# Substitutions in a nanobody against an RND transporter

Target, an RND transporter sequence from Herbaspirillum aquaticum: MTDGSTLVAAPQTLVANEHGGDMVQGEVLEVDRDFAKVIIKHHALVGLGMPAMTMAFSVPDTAVLDSLQAGAHIKFLAQIAPHGLAIAKIELVRD

Starting nanobody, numbered sequentially along its chain: EVQLVESGGGLVQAGGSLRLSCVASGIGSSVDYAAWYRQPPGNERDWVATILGEATYYADSVKGRFTVSRDNAKNTLYLQMNSLEPEDTATYYCWDILNRIWGQGTLVTVSS

Backbone model:
Amino acid sequence: MTDGSTLVAAPQTLVANEHGGDMVQGEVLEVDRDFAKVIIKHHALVGLGMPAMTMAFSVPDTAVLDSLQAGAHIKFLAQIAPHGLAIAKIELVRD
Amino acid sequence: EVQLVESGGGLVQAGGSLRLSCVASGIGSSVDYAAWYRQPPGNERDWVATILGEATYYADSVKGRFTVSRDNAKNTLYLQMNSLEPEDTATYYCWDILNRIWGQGTLVTVSS
């Protein structure tokens, strides 16, 4: 879903993140284009109960994957997927 | 109306092992996306481990000593705790990520 979309993962209660929504800041450390994954050093994923850490996310949208590069500072929406976490939405931080 | 019930806590000596269980019940309940937290006496609730489908994640303080697993047929999440230390003394909670529901907790006391 894109910016402005409200398609919400079912059963979640109101506000997965009490501090301003679901988008989380992070720095892209590595892009693995062969496996469609990105390594992000991110701020706490409060809605998922996880602290700030570095971890891999899958990126199923090829256009999103192509837009990422190491060193990028982003805000992103994490989405639960069958094998871990995926990136649902990304915005560049700055400007 | 998802409910989570932890069990398996108790008194154990340092160096010992304990396995905690978290049974989920209610329509739509599962243990596929869940976490363990703990609250030491007089302190805030700390993240211990998370399971997201096939992926598992651990706090540095428990890595190598604790293992999360589940039995979907029993709708049960487990926390195997080995090489216990007095600093592991806490009330342990499971948390359903999707429904944002906490269990009531089970007390683990590790004596020296």

All structures and binding effects described here were computed, and none was measured in a laboratory.

## Leucine 52 to tryptophan, glycine 53 to lysine, tyrosine 57 to valine

In the nanobody's CDR2, Leu52 rested on target Leu85, Tyr57 lay against target Met50 and Met55, and Gly53 had no steady partner. The mutant's predicted affinity trailed far behind that of the parent, the best design so far. It could not be placed reliably, perhaps because of added bulk at 52 or the missing ring at 57.

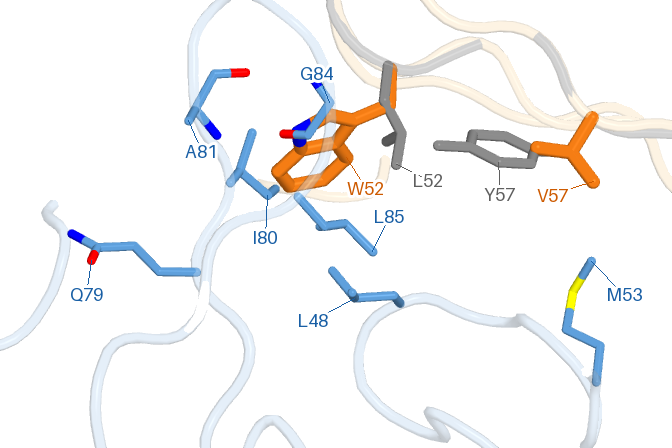
Leucine 52 to tryptophan and tyrosine 57 to valine, overlaid on the parent's pose near target Met53, Ile80 and Leu85, with old side chains gray, new ones orange and target residues blue. The close-ups each come from a single predicted structure, whose polar contacts are dashed; only those that persist from model to model count as bonds in the text.

## Leucine 52 to isoleucine

Leu52 touched only target Leu85. Modelled binding showed a large gain, and this mutant became the parent. Ile52 reached target Ile80, Gly84 and Leu85 and formed a backbone hydrogen bond with Gly84. Nearby, the binder's Glu54 gained a backbone bond to target Pro82 and contact with His83. Branching closer to the backbone probably fitted this hydrophobic patch better and settled CDR2 against the target loop.

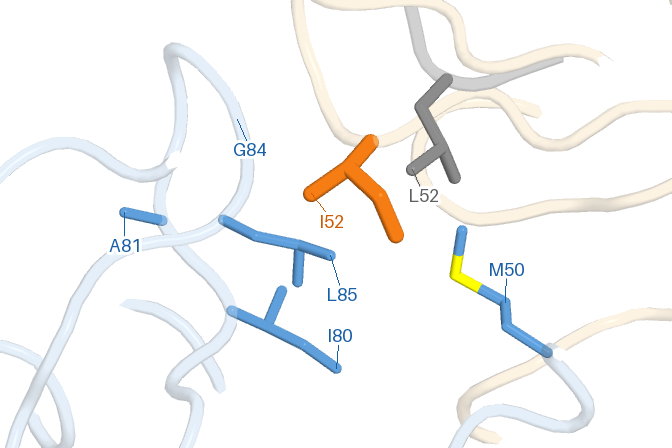
Leucine 52 to isoleucine, beside target Ile80, Gly84 and Leu85.

## Tyrosine 33 to arginine, alanine 55 to valine, asparagine 99 to serine

Tyr33 in CDR1 leaned on target Ile80, Ala55 grazed target His83 and Gly84, and Asn99 had no lasting contact. Predicted affinity fell relative to the parent. Arg33 kept Ile80, Val55 pressed closer to His83 and Gly84, and Ser99 stayed free, but the binder's Glu54 lost its target contacts. The larger valine may have displaced its neighbour.

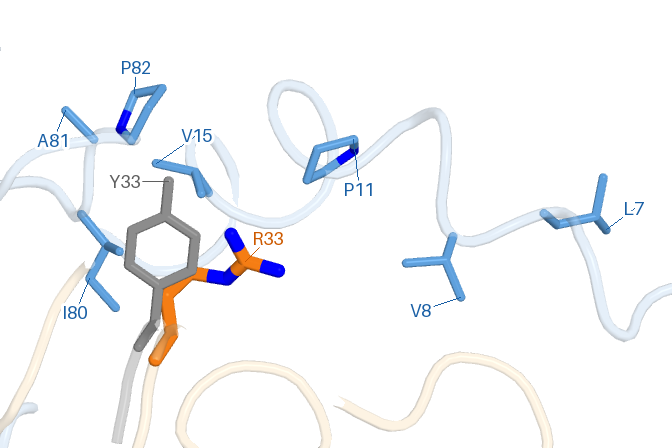
Tyrosine 33 to arginine, near target Ile80, Ala81 and Pro82.

## Tyrosine 33 to histidine, alanine 34 to methionine, glycine 53 to asparagine

Tyr33 met target Ile80, Ala34 had no steady partner, and Gly53 brushed target Pro82. The mutant's computed affinity was higher, making it the new parent. His33 retained Ile80, Met34 stayed out of contact, and Asn53 lay against Pro82 while hydrogen bonding to the target's Ala81 backbone. The pose shifted, bringing the binder's Leu98 onto Ile80 and breaking the backbone bonds of Ile52 and Glu54. The new contacts plausibly outweighed those losses, though no substitution could be credited alone.

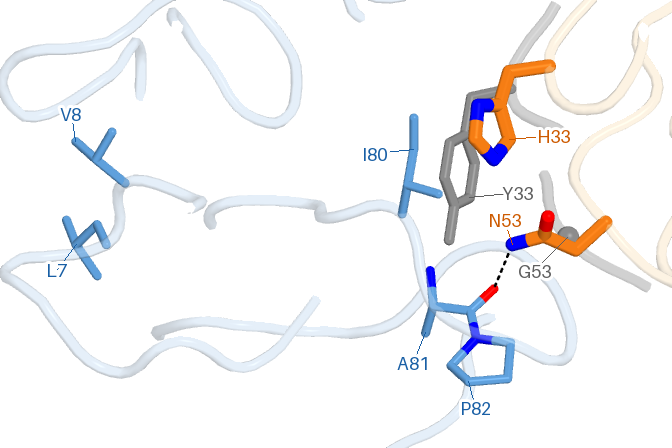
Tyrosine 33 to histidine and glycine 53 to asparagine, beside target Ile80, Ala81 and Pro82.

## Alanine 55 to serine, tyrosine 57 to isoleucine, arginine 100 to isoleucine

Ala55 skimmed target His83 and Gly84. Tyr57 now covered target Met50, Met55 and Leu85 and hydrogen bonded to the Leu85 backbone, while Arg100 in CDR3 bonded to the target's Gly47 backbone. Judged against the parent, these substitutions greatly diminished predicted binding. No dependable pose emerged, possibly because isoleucine side chains could supply neither bond.

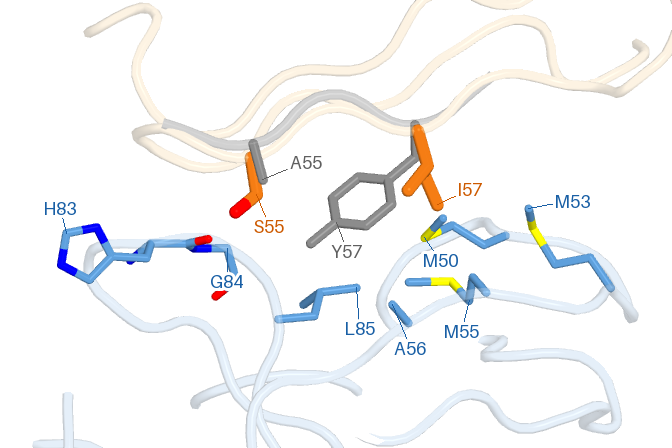
Tyrosine 57 to isoleucine and alanine 55 to serine, overlaid on the parent's pose near target Met55, His83 and Leu85.

## Glutamate 54 to aspartate, isoleucine 97 to valine, arginine 100 to lysine

Glu54 hydrogen bonded to target His83, Ile97 touched target Leu48, and Arg100 bonded to the target's Gly47 backbone. With these substitutions, the modelled hold on the target was tighter, and the mutant became the parent. Each smaller replacement preserved both the chemical character and the partners of its predecessor, so the contacts did not explain the gain.

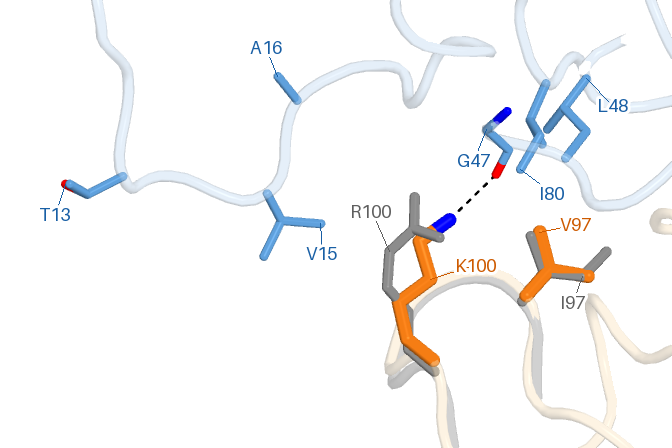
Arginine 100 to lysine and isoleucine 97 to valine, near target Gly47 and Leu48.

## Isoleucine 52 to lysine, leucine 98 to threonine, lysine 100 to glycine

Ile52 sat against target Ile80, Gly84 and Leu85, Leu98 against target Glu18 and Ile80, and Lys100 bonded to target Gly47. The predicted affinity conferred by these substitutions lagged far behind the parent's. The binding position became uncertain. A charge in the hydrophobic patch was a likely cost, as was trimming both CDR3 side chains.

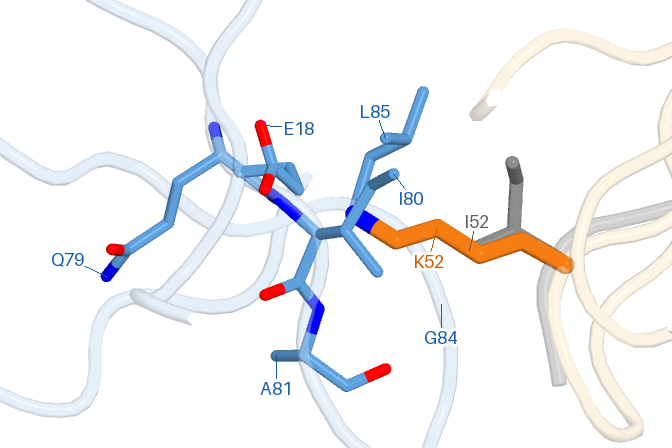
Isoleucine 52 to lysine, overlaid on the parent's pose near target Ile80, Gly84 and Leu85.

## Aspartate 54 to glycine

Asp54 touched and hydrogen bonded to target His83. Computed binding was roughly at parity with the parent, which was kept. Gly54 made no steady contact, suggesting that the bond had contributed little, perhaps because water could satisfy the same polar groups.

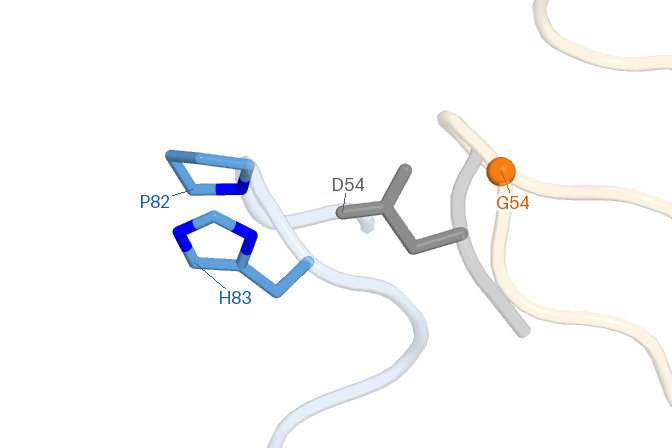
Aspartate 54 to glycine, beside target Pro82 and His83.

## Isoleucine 52 to valine, asparagine 53 to glycine, tyrosine 57 to glutamine

These CDR2 residues spanned target Ile80, Ala81, Pro82, Gly84 and Leu85, with Tyr57 also reaching Met50 and Met55. Predicted affinity dropped steeply. The complex could not be modelled with confidence, probably because all three replacements removed packing surface from one loop.

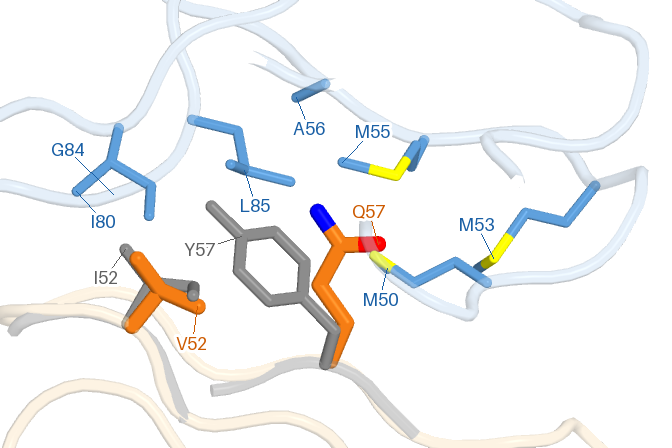
Tyrosine 57 to glutamine and isoleucine 52 to valine, overlaid on the parent's pose near target Met50, Met55 and Leu85.

## Aspartate 54 to leucine, tyrosine 57 to asparagine, valine 97 to leucine

Asp54 engaged target His83, Tyr57 the target's methionines and Leu85, and Val97 target Leu48. The mutant's computed affinity was far lower than the parent's. Its orientation was unresolved. Since Asp54 had appeared dispensable, the small polar residue at 57 was a likelier cause, although either leucine might have fitted poorly.

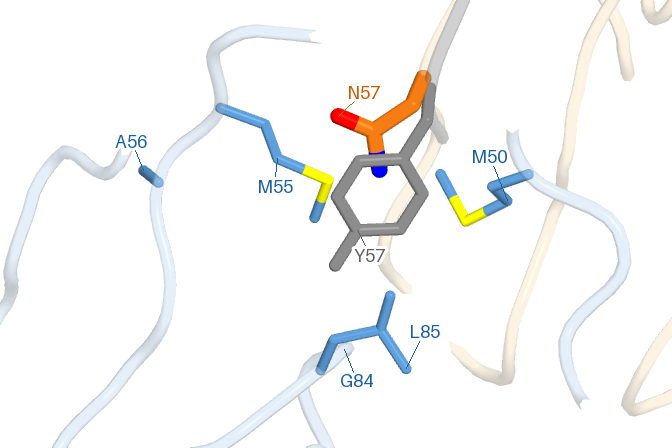
Tyrosine 57 to asparagine, overlaid on the parent's pose near target Met50, Met55 and Leu85.

## Aspartate 54 to tyrosine, tyrosine 58 to asparagine, leucine 98 to phenylalanine

Asp54 bonded to target His83, Tyr58 grazed target Met53, and Leu98 bridged target Glu18 and Ile80. Compared with the parent, these substitutions diminished predicted binding. Tyr54 only brushed target Pro82, Asn58 still grazed Met53, and Phe98 kept Ile80 but lost Glu18. The new rings apparently added bulk without useful packing.

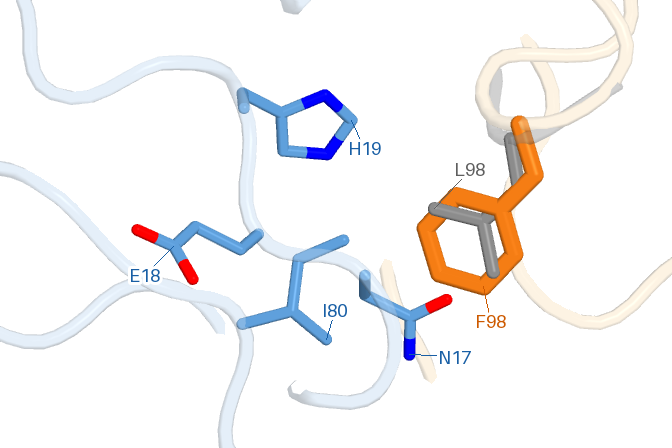
Leucine 98 to phenylalanine, between target Glu18 and Ile80.

## Isoleucine 52 to valine, asparagine 53 to glycine, valine 97 to isoleucine

Ile52 occupied the patch around target Leu85, Asn53 bonded to target Ala81, and Val97 met target Leu48. The modelled hold became looser. Val52 and Ile97 kept their partners, but Gly53 lost the Ala81 bond, a cost that a new backbone bond from the binder's Asp54 to target Pro82 may not have covered. The same changes at 52 and 53 had earlier given no reliable pose alongside glutamine 57, which suggested that Tyr57 helped anchor the complex.

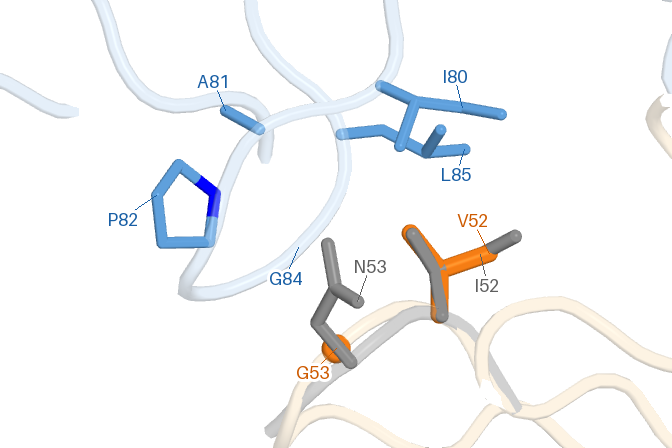
Isoleucine 52 to valine and asparagine 53 to glycine, beside target Ile80, Ala81, Pro82 and Leu85.

## Isoleucine 52 to threonine, asparagine 53 to aspartate, tyrosine 57 to phenylalanine

Ile52 contacted target Ile80, Gly84 and Leu85, while Asn53 and Tyr57 bonded to the backbone of target Ala81 and Leu85, respectively. Predicted affinity fell far short of the parent's. No trustworthy placement was found. Threonine is more polar than isoleucine, aspartate cannot ordinarily donate a hydrogen bond, and phenylalanine lacks a hydroxyl, so each could have contributed.

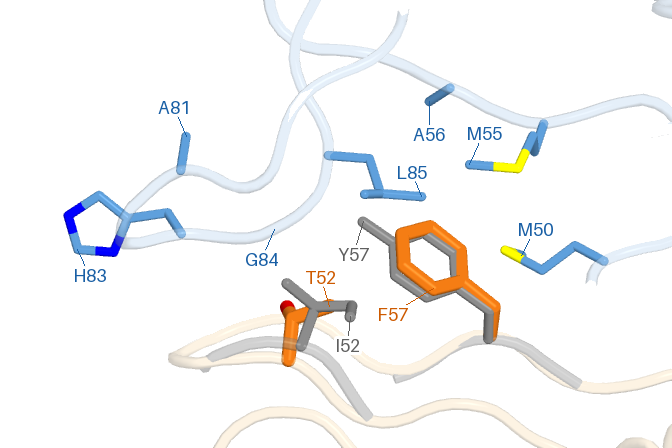
Tyrosine 57 to phenylalanine and isoleucine 52 to threonine, overlaid on the parent's pose near target Met55, Gly84 and Leu85.

## Histidine 33 to tyrosine, isoleucine 52 to leucine, valine 97 to isoleucine

His33 touched target Ile80, Ile52 target Ile80, Gly84 and Leu85, and Val97 target Leu48. Restoring these starting residues brought a large loss in computed binding. Tyr33 and Ile97 kept their partners, but Leu52 reached only Leu85. The pose shifted, the binder's Tyr57 lost Leu85, and Asn53 moved its bond from target Ala81 to Pro82. This supported the idea that isoleucine at 52 positioned the whole loop.

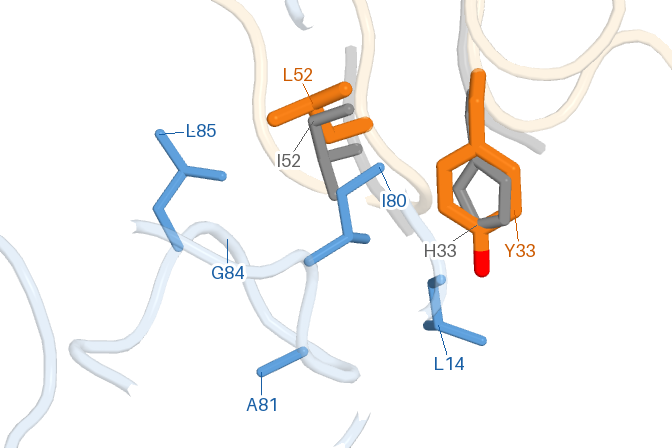
Isoleucine 52 to leucine and histidine 33 to tyrosine, near target Ile80, Gly84 and Leu85.

## Asparagine 53 to isoleucine, tyrosine 58 to serine, leucine 98 to glycine

Asn53 engaged target Ala81 and Pro82, Tyr58 skimmed target Met53, and Leu98 lay against target Glu18 and Ile80. Predicted affinity fell sharply. In a shifted pose, Ile53 just reached Pro82, Ser58 still skimmed Met53, and the binder's Asp54 left target His83. Gly98 made a backbone bond to target Asn17, which seemingly could not replace the lost packing and Ala81 bond.

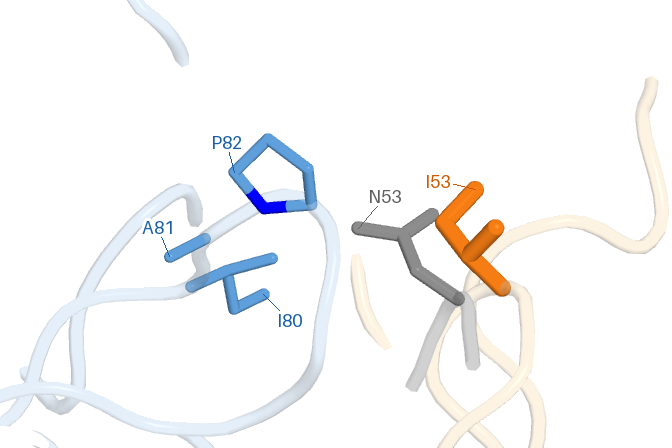
Asparagine 53 to isoleucine, beside target Ile80, Ala81 and Pro82.

## Threonine 50 to leucine, isoleucine 52 to methionine, tyrosine 57 to serine

Thr50 lightly touched target Met50, while Ile52 and Tyr57 shared target Leu85 and covered the surface around it. The mutant's modelled affinity was much lower. Its docking was uncertain, plausibly because methionine lacked isoleucine's branched shape and serine left the target's methionines uncovered.

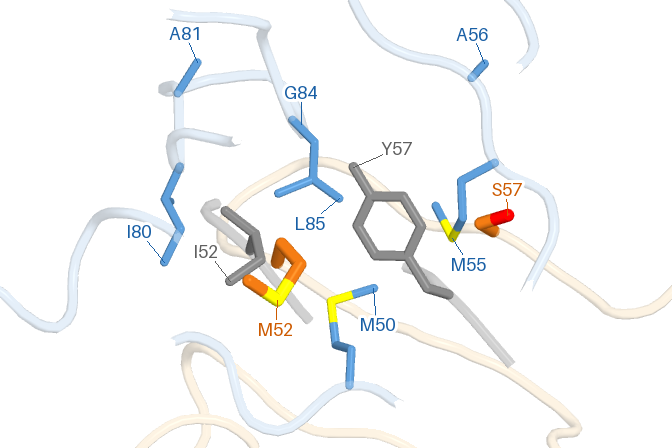
Isoleucine 52 to methionine and tyrosine 57 to serine, near target Met50, Met55, Ile80 and Leu85.

## Asparagine 53 to glycine, alanine 55 to glutamate, lysine 100 to glycine

Asn53 and Lys100 bonded to the backbone of target Ala81 and Gly47, respectively, and Ala55 sat near target His83 and Gly84. These substitutions severely weakened predicted binding. The mutant found no convincing pose despite retaining Ile52 and Tyr57, so the lost bonds, or glutamate's size and charge, presumably mattered too.

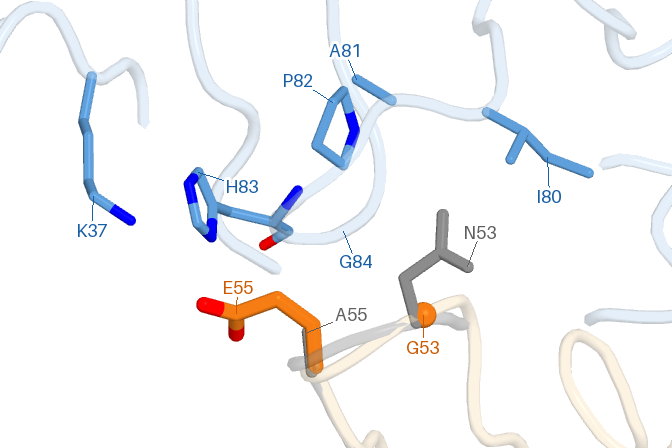
Asparagine 53 to glycine and alanine 55 to glutamate, overlaid on the parent's pose near target Ala81, Pro82 and His83.

## Isoleucine 52 to serine, alanine 55 to leucine, valine 97 to leucine

Ile52 nestled against target Ile80, Gly84 and Leu85, Ala55 bordered target His83 and Gly84, and Val97 touched target Leu48. The computed hold was much looser, with no settled binding position. Serine probably left the hydrophobic patch unfilled, and Leu55 may have crowded the target loop.

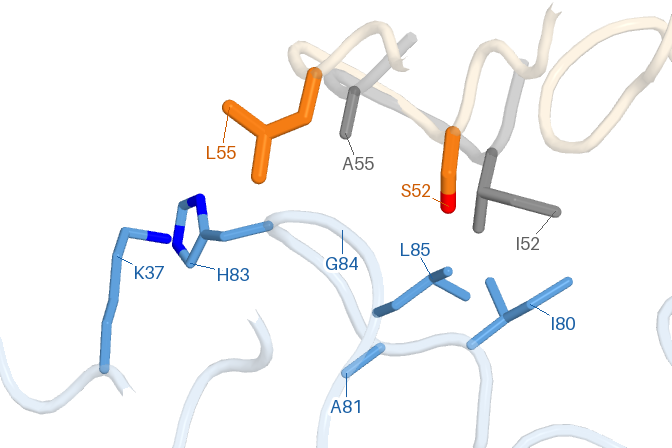
Isoleucine 52 to serine and alanine 55 to leucine, near target Ile80, His83, Gly84 and Leu85.

## Valine 97 to threonine

Val97 rested on target Leu48. The predicted affinity conferred by threonine trailed the parent's. Thr97 kept the contact and has nearly valine's shape, so the likely penalty was placing a hydroxyl against a nonpolar side chain.

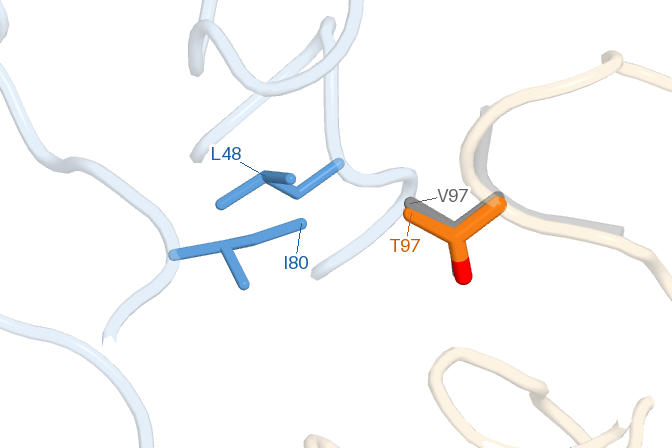
Valine 97 to threonine, near target Leu48 and Ile80.

## The best design and what the target wants

The best design carried His33, Met34, Ile52, Asn53, Asp54, Val97 and Lys100. It had a confidently modelled interface and far better predicted binding than the start.

Final sequence: EVQLVESGGGLVQAGGSLRLSCVASGIGSSVDHMAWYRQPPGNERDWVATIINDATYYADSVKGRFTVSRDNAKNTLYLQMNSLEPEDTATYYCWDVLNKIWGQGTLVTVSS

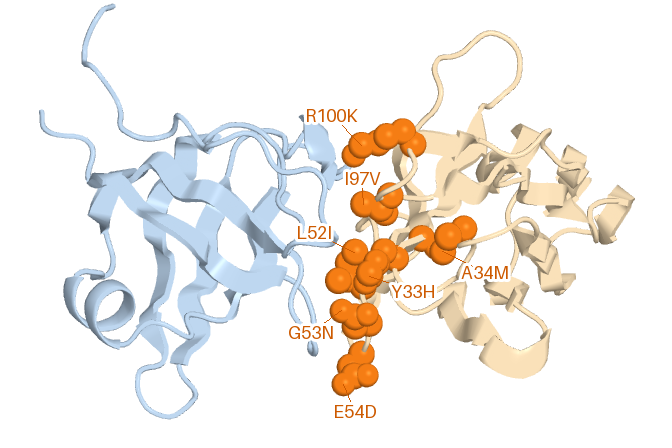
The final complex, with the target pale blue, the binder pale orange and side chains that differ from the start as orange spheres.

The predictions favored hydrophobic packing edged by hydrogen bonds to the target's backbone. The clearest preferences were isoleucine over leucine at binder position 52, against target Ile80, Gly84 and Leu85, and nonpolar valine over threonine at 97, against target Leu48.

Less directly, they favored Tyr57 over the target's Met50, Met55 and Leu85, Asn53 as a donor to target Ala81, His33 and Leu98 against target Ile80, and Lys100 as a donor to target Gly47. The binder's Tyr37, Trp47 and Trp95, never varied, covered target Leu48 to Pro51 and Met53. The bond from Asp54 to target His83 appeared optional.

The changes to avoid were polar residues at 52 or 97, anything larger than alanine at 55, glycine at 100, and replacement of Tyr57, which always accompanied an unreliable pose. Except for threonine at 97, these warnings came from combined substitutions, so their individual costs remained uncertain.